Designing a minibinder against methylmalonyl-CoA epimerase

The target is methylmalonyl-CoA epimerase from Actinomycetes, possibly a single domain of it: MRRIDHVAIAAHDADAAAQYYEGTLGMRRVRDEEVAETGSRLVWLEPVGMPAGGARFQIVQPLRDGPVAEFLSLRGEGLHHVCFAVDDAAAFLAERGEEESALFTGGFGLPCAFLGSAPEGMAVEIVEPAPGAQASPVDPVDPVDPVGAEHPWT

The starting binder is: MSPEEIEKLVLKKANMFAGLGSSKLKRIIEEVAAGEEPSPEDVELLRALFRFLAQEQPDKRPQLRAYARRKFGANPELLRILEEILS

Predicted starting complex, target first:
């Protein structure tokens, strides 16, 4: 069972970048943390009332030289990566011939890795969510009910 | 740290440059190790990678210099650049 865990943008100033999403899109900050292995500050945003298993939004601000700082230097602020939740990150890497040592401790203190096999120009991350957090999302829509009364995106 | 372990470390950190072409970095390393001349853009990616390695693993700089000599010995100018970063 694979789902989108989050979409991330790189920014010079995560507080300034977050203001747009908070003010325009009604998102709220749910976490602000540092990831030692990448030297990055992560600001996590969610829509108010996000359903269980909904994709989160991450703002990545580099605190020192590294991959995100290089991205900002070469590409400017913008979309950095998409992360997918997998049941067993080590097994996922092994099945693809990647080493378990590619794992690092990422956001929420969870095991993460960037896939070396990602298409050119793409940043694809995997994460192993905490036990119980992998429960399937509630089915938000009955089949072929275009009225969409139970979901705001209709 | 064994030569195999240092190579795994280099490739782990190369993966973190996803979005700048992490598969490109592995290919660049292999191509330059085979004697191909890197483009200026490829040199900049290698500089960024080894700068990050030197910052995150400063106690591994001697092993990283040995790795660079093994992989990039056919390109003395690139090796000089990387050894300066790893000094």
């Amino acid at each position: 069972m694979r789902r989108i865990d989050h979409v991330a943008i790189a920014a010079h100033d995560a507080d300034a970048a977050a203001q747009y999403y908070e003010g325009t899109l009604g998102m709220r900050r749910v976490r602000d943390e540092e990831v030692a292995e990448t030297g990055s500050r992560l600001v996590w945003l969610e829509p108010v009332g996000m359903p269980a298993g909904g994709a989160r939004f991450q703002i990545v601000q580099p605190l020192r030289d590294g991959p995100v700082a290089e991205f900002l230097s070469l590409r400017g602020e913008g979309l950095h990566h998409v992360c997918f939740a997998v049941d067993d990150a080590a097994a996922f890497l092994a099945e693809r011939g990647e080493e378990e040592s590619a794992l690092f401790t990422g956001g929420f203190g969870l095991p993460c890795a960037f896939l070396g096999s990602a298409p050119e120009g793409m940043a694809v991350e995997i994460v192993e969510p905490a036990p119980g957090a992998q429960a399937s999302p509630v089915d938000p829509v009955d089949p072929v009910d275009p009225v969409g009364a139970e979901h705001p995106w209709t | 740290m064994s030569p195999e372990e240092i190579e795994k470390l280099v490739l782990k950190k190369a993966n973190m440059f996803a979005g700048l072409g992490s598969s490109k970095l592995k290919r660049i390393i292999e191509e330059v190790a085979a004697g191909e001349e890197p483009s200026p853009e490829d040199v900049e990616l290698l500089r960024a990678l080894f700068r990050f390695l030197a910052q995150e693993q400063p106690d591994k700089r001697p092993q990283l210099r040995a790795y660079a000599r093994r992989k990039f010995g056919a390109n003395p100018e690139l090796l000089r650049i990387l050894e300066e970063i790893l000094s």

Every structure and outcome here is a computer prediction, with no laboratory measurement behind it.

Variant 1. What's the verdict on arginine in place of the binder's Ser23? Prediction: favourable, with improved binding. In helix 2, serine only grazes target Gly116, Ala118 and Glu120, and arginine only grazes Glu120. Elsewhere, binder Lys13 gains a salt bridge to target Glu37, while binder Lys12 leaves target Ser101. A positive charge may suit the acidic Glu120, though the contacts are too light to establish this. The variant becomes the parent sequence.

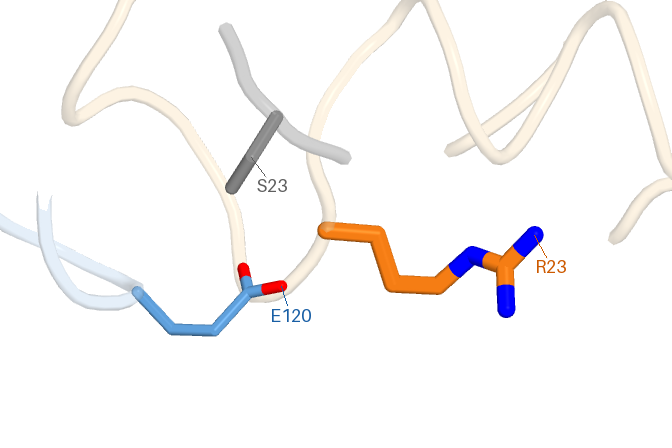
Arginine in place of binder Ser23 near target Glu120, with the old side chain gray, the new one orange and target residues blue. The close-ups each come from a single predicted structure, whose polar contacts are dashed; the text goes by what most predictions agree on, which may be fewer bonds.

Variant 2. Could you say whether methionine in place of binder Lys12 favours binding? Prediction: no, it is unfavourable. From helix 1, lysine forms a salt bridge with target Glu37 and a hydrogen bond to the target's Leu103 backbone. Methionine merely rests against target Ser101 and Ala102, and binder Lys13 also loses its bridge. In this pose, the packing probably cannot repay the lost polar contacts. Lys12 stays.

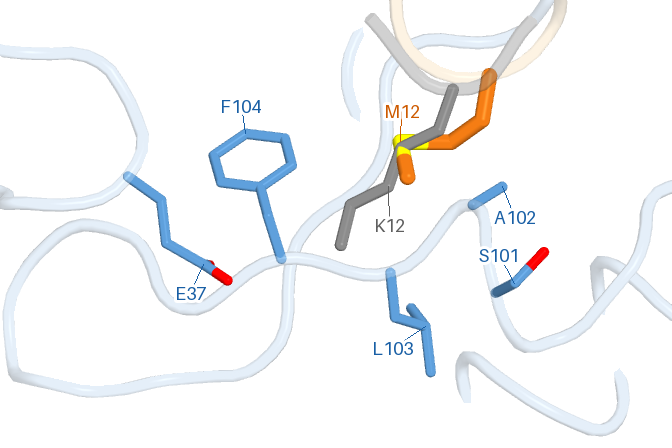
Methionine in place of binder Lys12, with target Glu37, Ser101, Ala102 and Leu103.

Variant 3. Would lysine in place of binder Ala18, with tryptophan in place of Phe52, bind better or worse than the parent sequence? Prediction: worse. Loop residue 18 keeps touching target Ala123, adding Phe114 and a backbone hydrogen bond to His80. In helix 3, tryptophan covers target Gly66 and Pro67 as phenylalanine does. However, binder Lys12, Lys13 and Met16 lose contacts, suggesting that helix 1 sits less well. Neither swap can be blamed alone, and both are dropped.

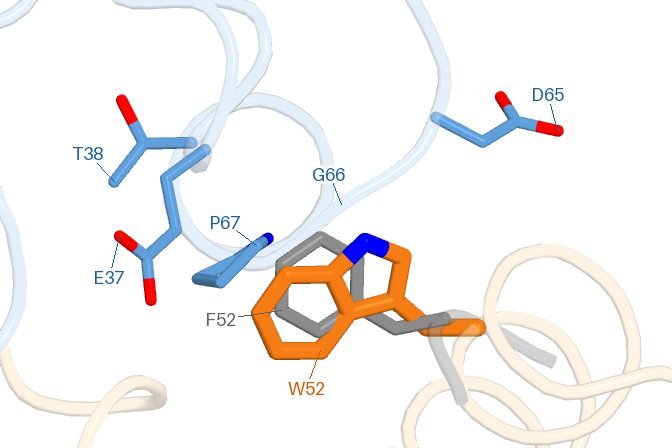
Tryptophan in place of binder Phe52, with target Asp65, Gly66 and Pro67.

Variant 4. What's the verdict on glycine in place of binder Ala18? Prediction: unfavourable, with weaker binding. Alanine nestles against target Ala123, whereas glycine only brushes it and Met122. Binder Met16 and Lys24 gain contacts, but in this pose the missing methyl group seems to matter more. The parent sequence keeps alanine.

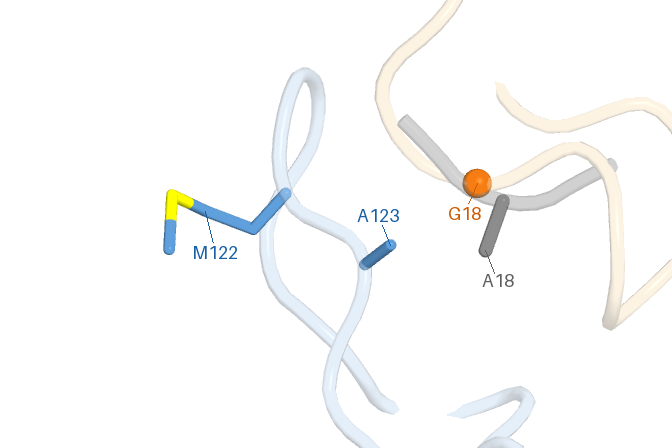
Glycine in place of binder Ala18, with target Met122 and Ala123.

Variant 5. Is tyrosine in place of binder Lys24 a favourable change? Prediction: neutral, neither helpful nor harmful. This helix 2 lysine hydrogen-bonds to the target backbone at Gly116 and Ala118 and lies against Glu120. Tyrosine bonds to the backbone at Ala118, Pro119 and Met122 and packs along that loop, while binder Arg27 loses its salt bridge to target Glu120. Gains and losses appear to cancel, and Lys24 is retained.

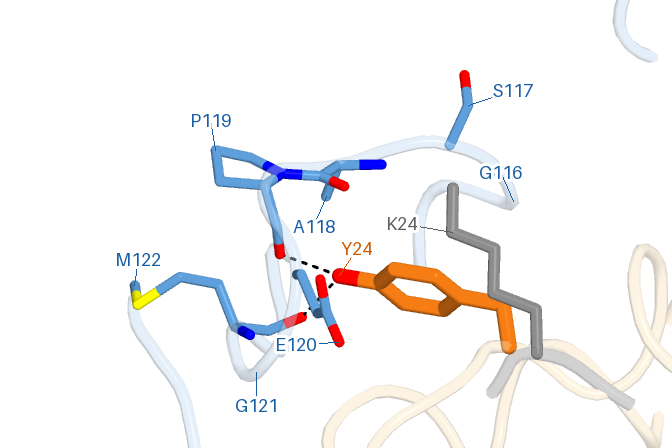
Tyrosine in place of binder Lys24, beside the target loop from Gly116 to Met122.

Variant 6. Would methionine in place of binder Leu20, with aspartate in place of Phe52, bind better or worse? Prediction: about the same. In helix 2, leucine contacts target Glu70 and Phe71; methionine instead reaches His80, His81 and Met122, with a backbone hydrogen bond to His80. Aspartate gives up phenylalanine's packing against target Gly66 and Pro67. One swap may offset the other, but their effects cannot be separated. Neither is kept.

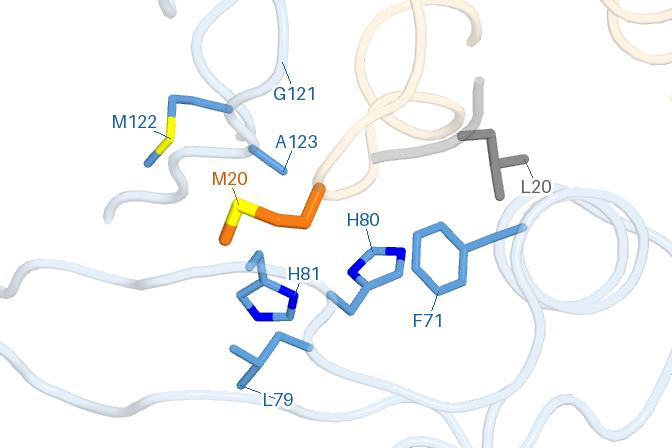
Methionine in place of binder Leu20, with target Phe71, His80, His81 and Met122.

Variant 7. What's the verdict on valine in place of binder Phe17? Prediction: strongly unfavourable, with much weaker binding. The helix 1 phenylalanine lies across target Gly66, Pro67 and Glu70. With valine, no reliable binding arrangement emerges. A short, branched side chain probably cannot replace a flat ring against proline. Phe17 stays.

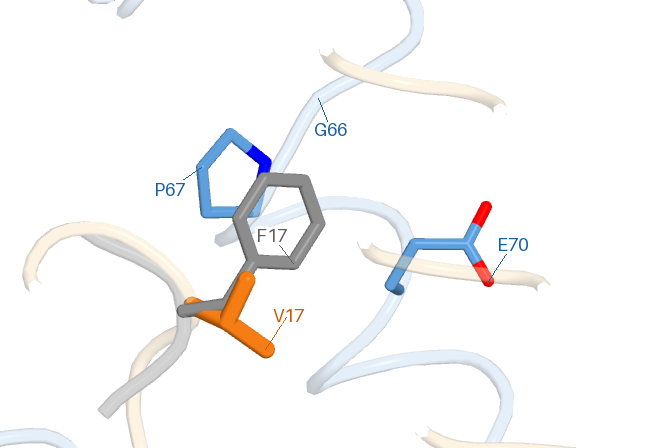
Valine in place of binder Phe17, with target Gly66, Pro67 and Glu70.

Variant 8. Does leucine in place of binder Phe17, with threonine in place of Gly19, favour binding? Prediction: no, it is highly unfavourable. In the parent sequence, Phe17 covers the target's Pro67 patch, and the backbone of Gly19, in helix 2, hydrogen-bonds to target Arg75. The variant's placement is too uncertain to read contacts from. Losing the ring or crowding the glycine site could be responsible, and both swaps are discarded.

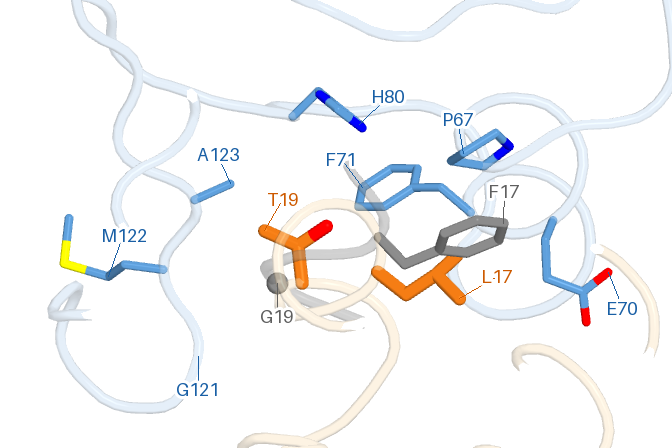
Leucine in place of binder Phe17 and threonine in place of Gly19, with target Pro67, Glu70, Phe71 and His80.

Variant 9. Would asparagine in place of binder Leu20 bind better or worse than the parent sequence? Prediction: far worse. Leucine's packing with target Glu70 and Phe71 gives way to a hydrogen bond with Glu120. Binder Lys8 also loses its salt bridge to target Glu99, and binder Lys12 lets go of target Ala102 and Leu103. A small polar amide seems a poor substitute for a hydrophobic side chain here. Leucine remains.

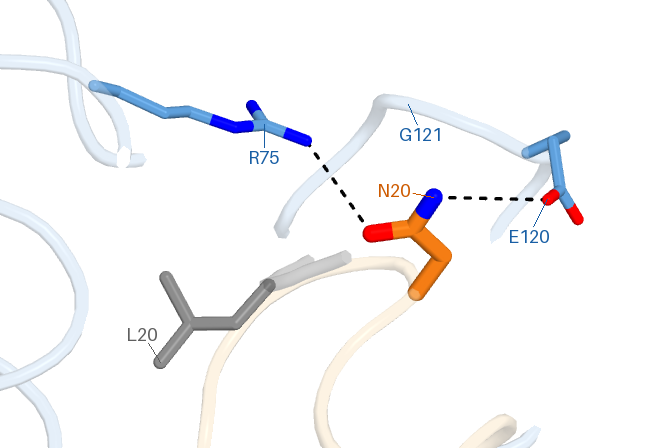
Asparagine in place of binder Leu20, with target Arg75, Glu120 and Gly121.

Variant 10. What's the verdict on histidine in place of binder Gly21? Prediction: unfavourable, as binding weakens. This helix 2 glycine hardly reaches target Arg75. Histidine adds packing against target Leu74, and the backbone of binder Leu20 gains a hydrogen bond to target Arg75. These additions do not explain the decline, though the backbone may prefer glycine's freedom. The swap is dropped.

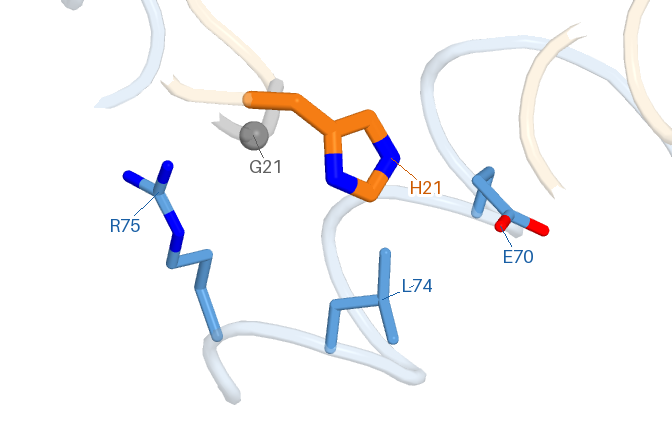
Histidine in place of binder Gly21, with target Glu70, Leu74 and Arg75.

Variant 11. Could you say whether tyrosine in place of binder Ser22 helps binding? Prediction: no, it is unfavourable. Serine, in helix 2, skims target Glu120, while tyrosine leans on target Gly116, and binder Lys12 regains target Ser101. Again the contacts offer no clear cause, and added bulk brings no benefit. The parent sequence is unchanged.

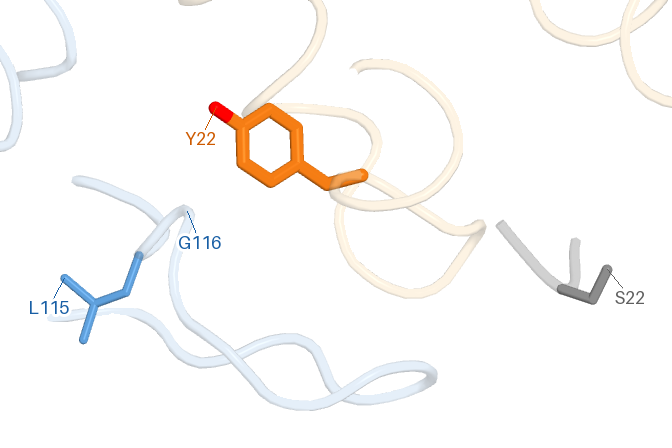
Tyrosine in place of binder Ser22, with target Leu115 and Gly116.

Variant 12. Would arginine in place of binder Glu5, with methionine in place of Lys12, bind better or worse? Prediction: better. Glu5, in helix 1, has no lasting target contact, but arginine forms a salt bridge with target Glu99, as binder Lys8 loses its own. The binder shifts, and position 12 trades its polar contacts with target Glu37 and Leu103 for packing among Leu93, Glu98, Glu99 and Ala102. Binder Lys13 moves from target Glu37 to the Ala102 backbone, and binder Ala18 leaves target Ala123. Since methionine alone fares worse in variant 2, Arg5 appears to enable a pose that suits it, although Arg5 is untested alone. Both swaps enter the parent sequence.

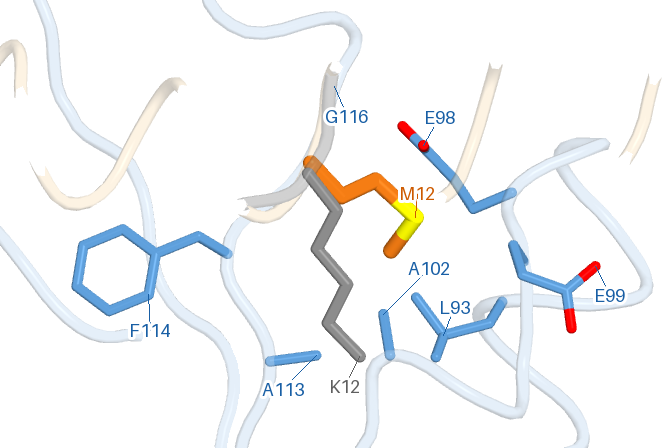
Methionine in place of binder Lys12, with target Leu93, Glu98, Glu99 and Ala102.

Variant 13. What's the verdict on valine in place of binder Leu20? Prediction: neutral, with binding about unchanged. In the shifted pose, leucine touches target Leu79, His80 and Met122. Valine loses Met122 and a backbone hydrogen bond to target Arg75, but preserves the other packing and the backbone bond to His80. A smaller hydrophobic residue apparently suffices. The parent sequence keeps leucine.

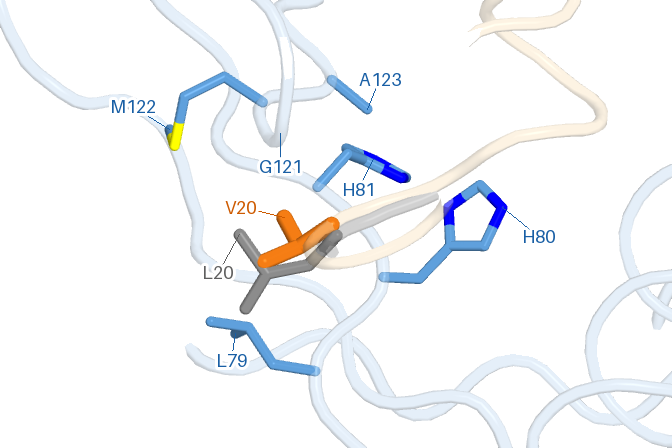
Valine in place of binder Leu20, with target Leu79, His80 and Met122.

Variant 14. Is tyrosine in place of binder Lys13 a favourable change? Prediction: no, it is very unfavourable. From helix 1, lysine lies against target Ala102 and hydrogen-bonds to its backbone, whereas tyrosine finds no stable partner. The binder moves, breaking the salt bridge between its Arg5 and target Glu99. The slender, flexible lysine probably helps hold this helix in position, and it stays.

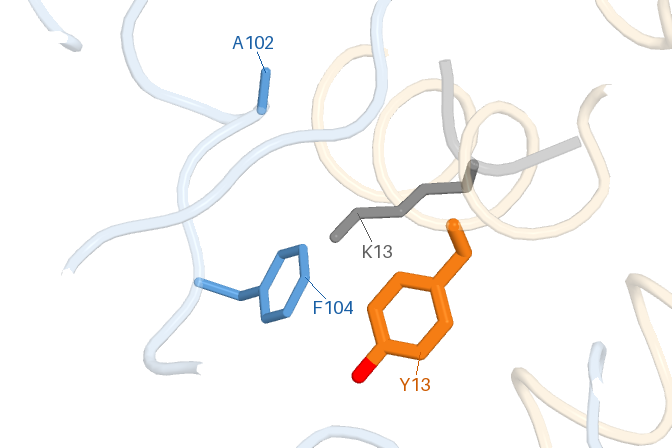
Tyrosine in place of binder Lys13, with target Ala102 and Phe104.

Variant 15. Would tyrosine in place of binder Phe17 bind better or worse than the parent sequence? Prediction: far worse. Phenylalanine still covers target Gly66, Pro67 and Glu70, and adding a hydroxyl leaves the complex without a dependable pose. Together with the valine result, this suggests a site that needs the ring but cannot accommodate a polar tip. The swap is rejected.

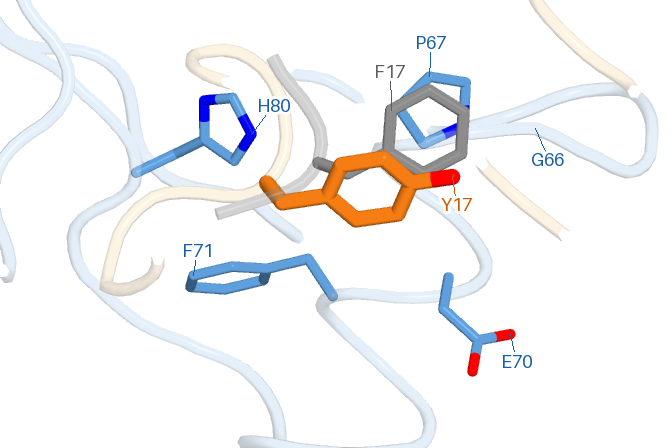
Tyrosine in place of binder Phe17, with target Gly66, Pro67, Glu70 and Phe71.

Variant 16. What's the verdict on glycine in place of binder Ala18 in the current parent sequence? Prediction: strongly favourable, with much improved binding. Alanine now only brushes target Phe71, and glycine lightly touches Phe71, His80 and Ala123. Binder Arg23 gains a salt bridge with target Glu120, although binder Leu20 loses contacts with target Leu79 and His80. Unlike in variant 4, alanine has no Ala123 packing to lose, so glycine's flexibility may let helix 2 settle at little cost. The swap is kept.

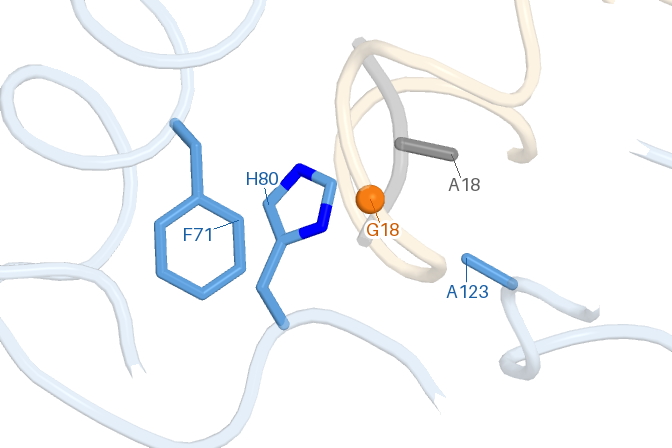
Glycine in place of binder Ala18, with target Phe71, His80 and Ala123.

The best design overall is variant 16, which carries Arg5, Met12, Gly18 and Arg23. It has a confidently modelled interface and is predicted to bind far better than the starting binder.

Its sequence is: MSPERIEKLVLMKANMFGGLGSRKLKRIIEEVAAGEEPSPEDVELLRALFRFLAQEQPDKRPQLRAYARRKFGANPELLRILEEILS

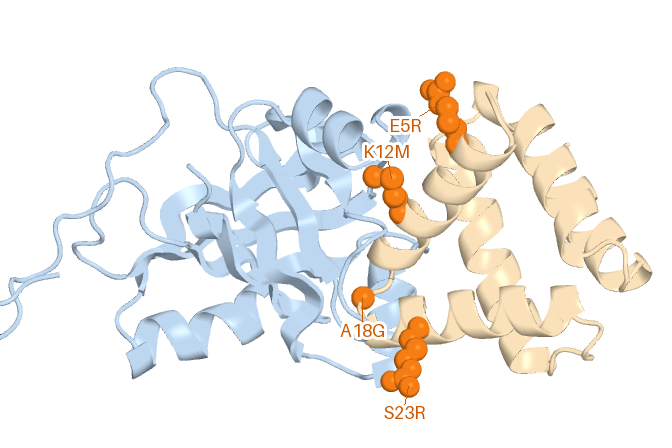
The whole final complex, with the target pale blue, the binder pale orange and side chains that differ from the start as orange spheres.

For this target, the predictions favour an interface carried mainly by the binder's helix 1. Phenylalanine at binder position 17 covers target Pro67 and Glu70, flanked by binder Met16 and by Leu45, Ala48 and Phe52 from helix 3. Arginines at binder positions 5 and 23 meet target Glu99 and Glu120, and lysine at 13 holds the target's Ala102 backbone. With Arg5 present, methionine suits binder position 12, beside target Leu93 and Ala102, and glycine suits position 18 once that pair is in place. Position 20 appears to prefer a hydrophobic side chain.

The predictions argue against replacing binder Phe17, even with tyrosine, and against asparagine at 20, tyrosine at 13 or bulky rings at 21 and 22. They also favour judging each swap in its current setting, since Met12 and Gly18 are each computed to weaken binding when made alone in the earlier pose.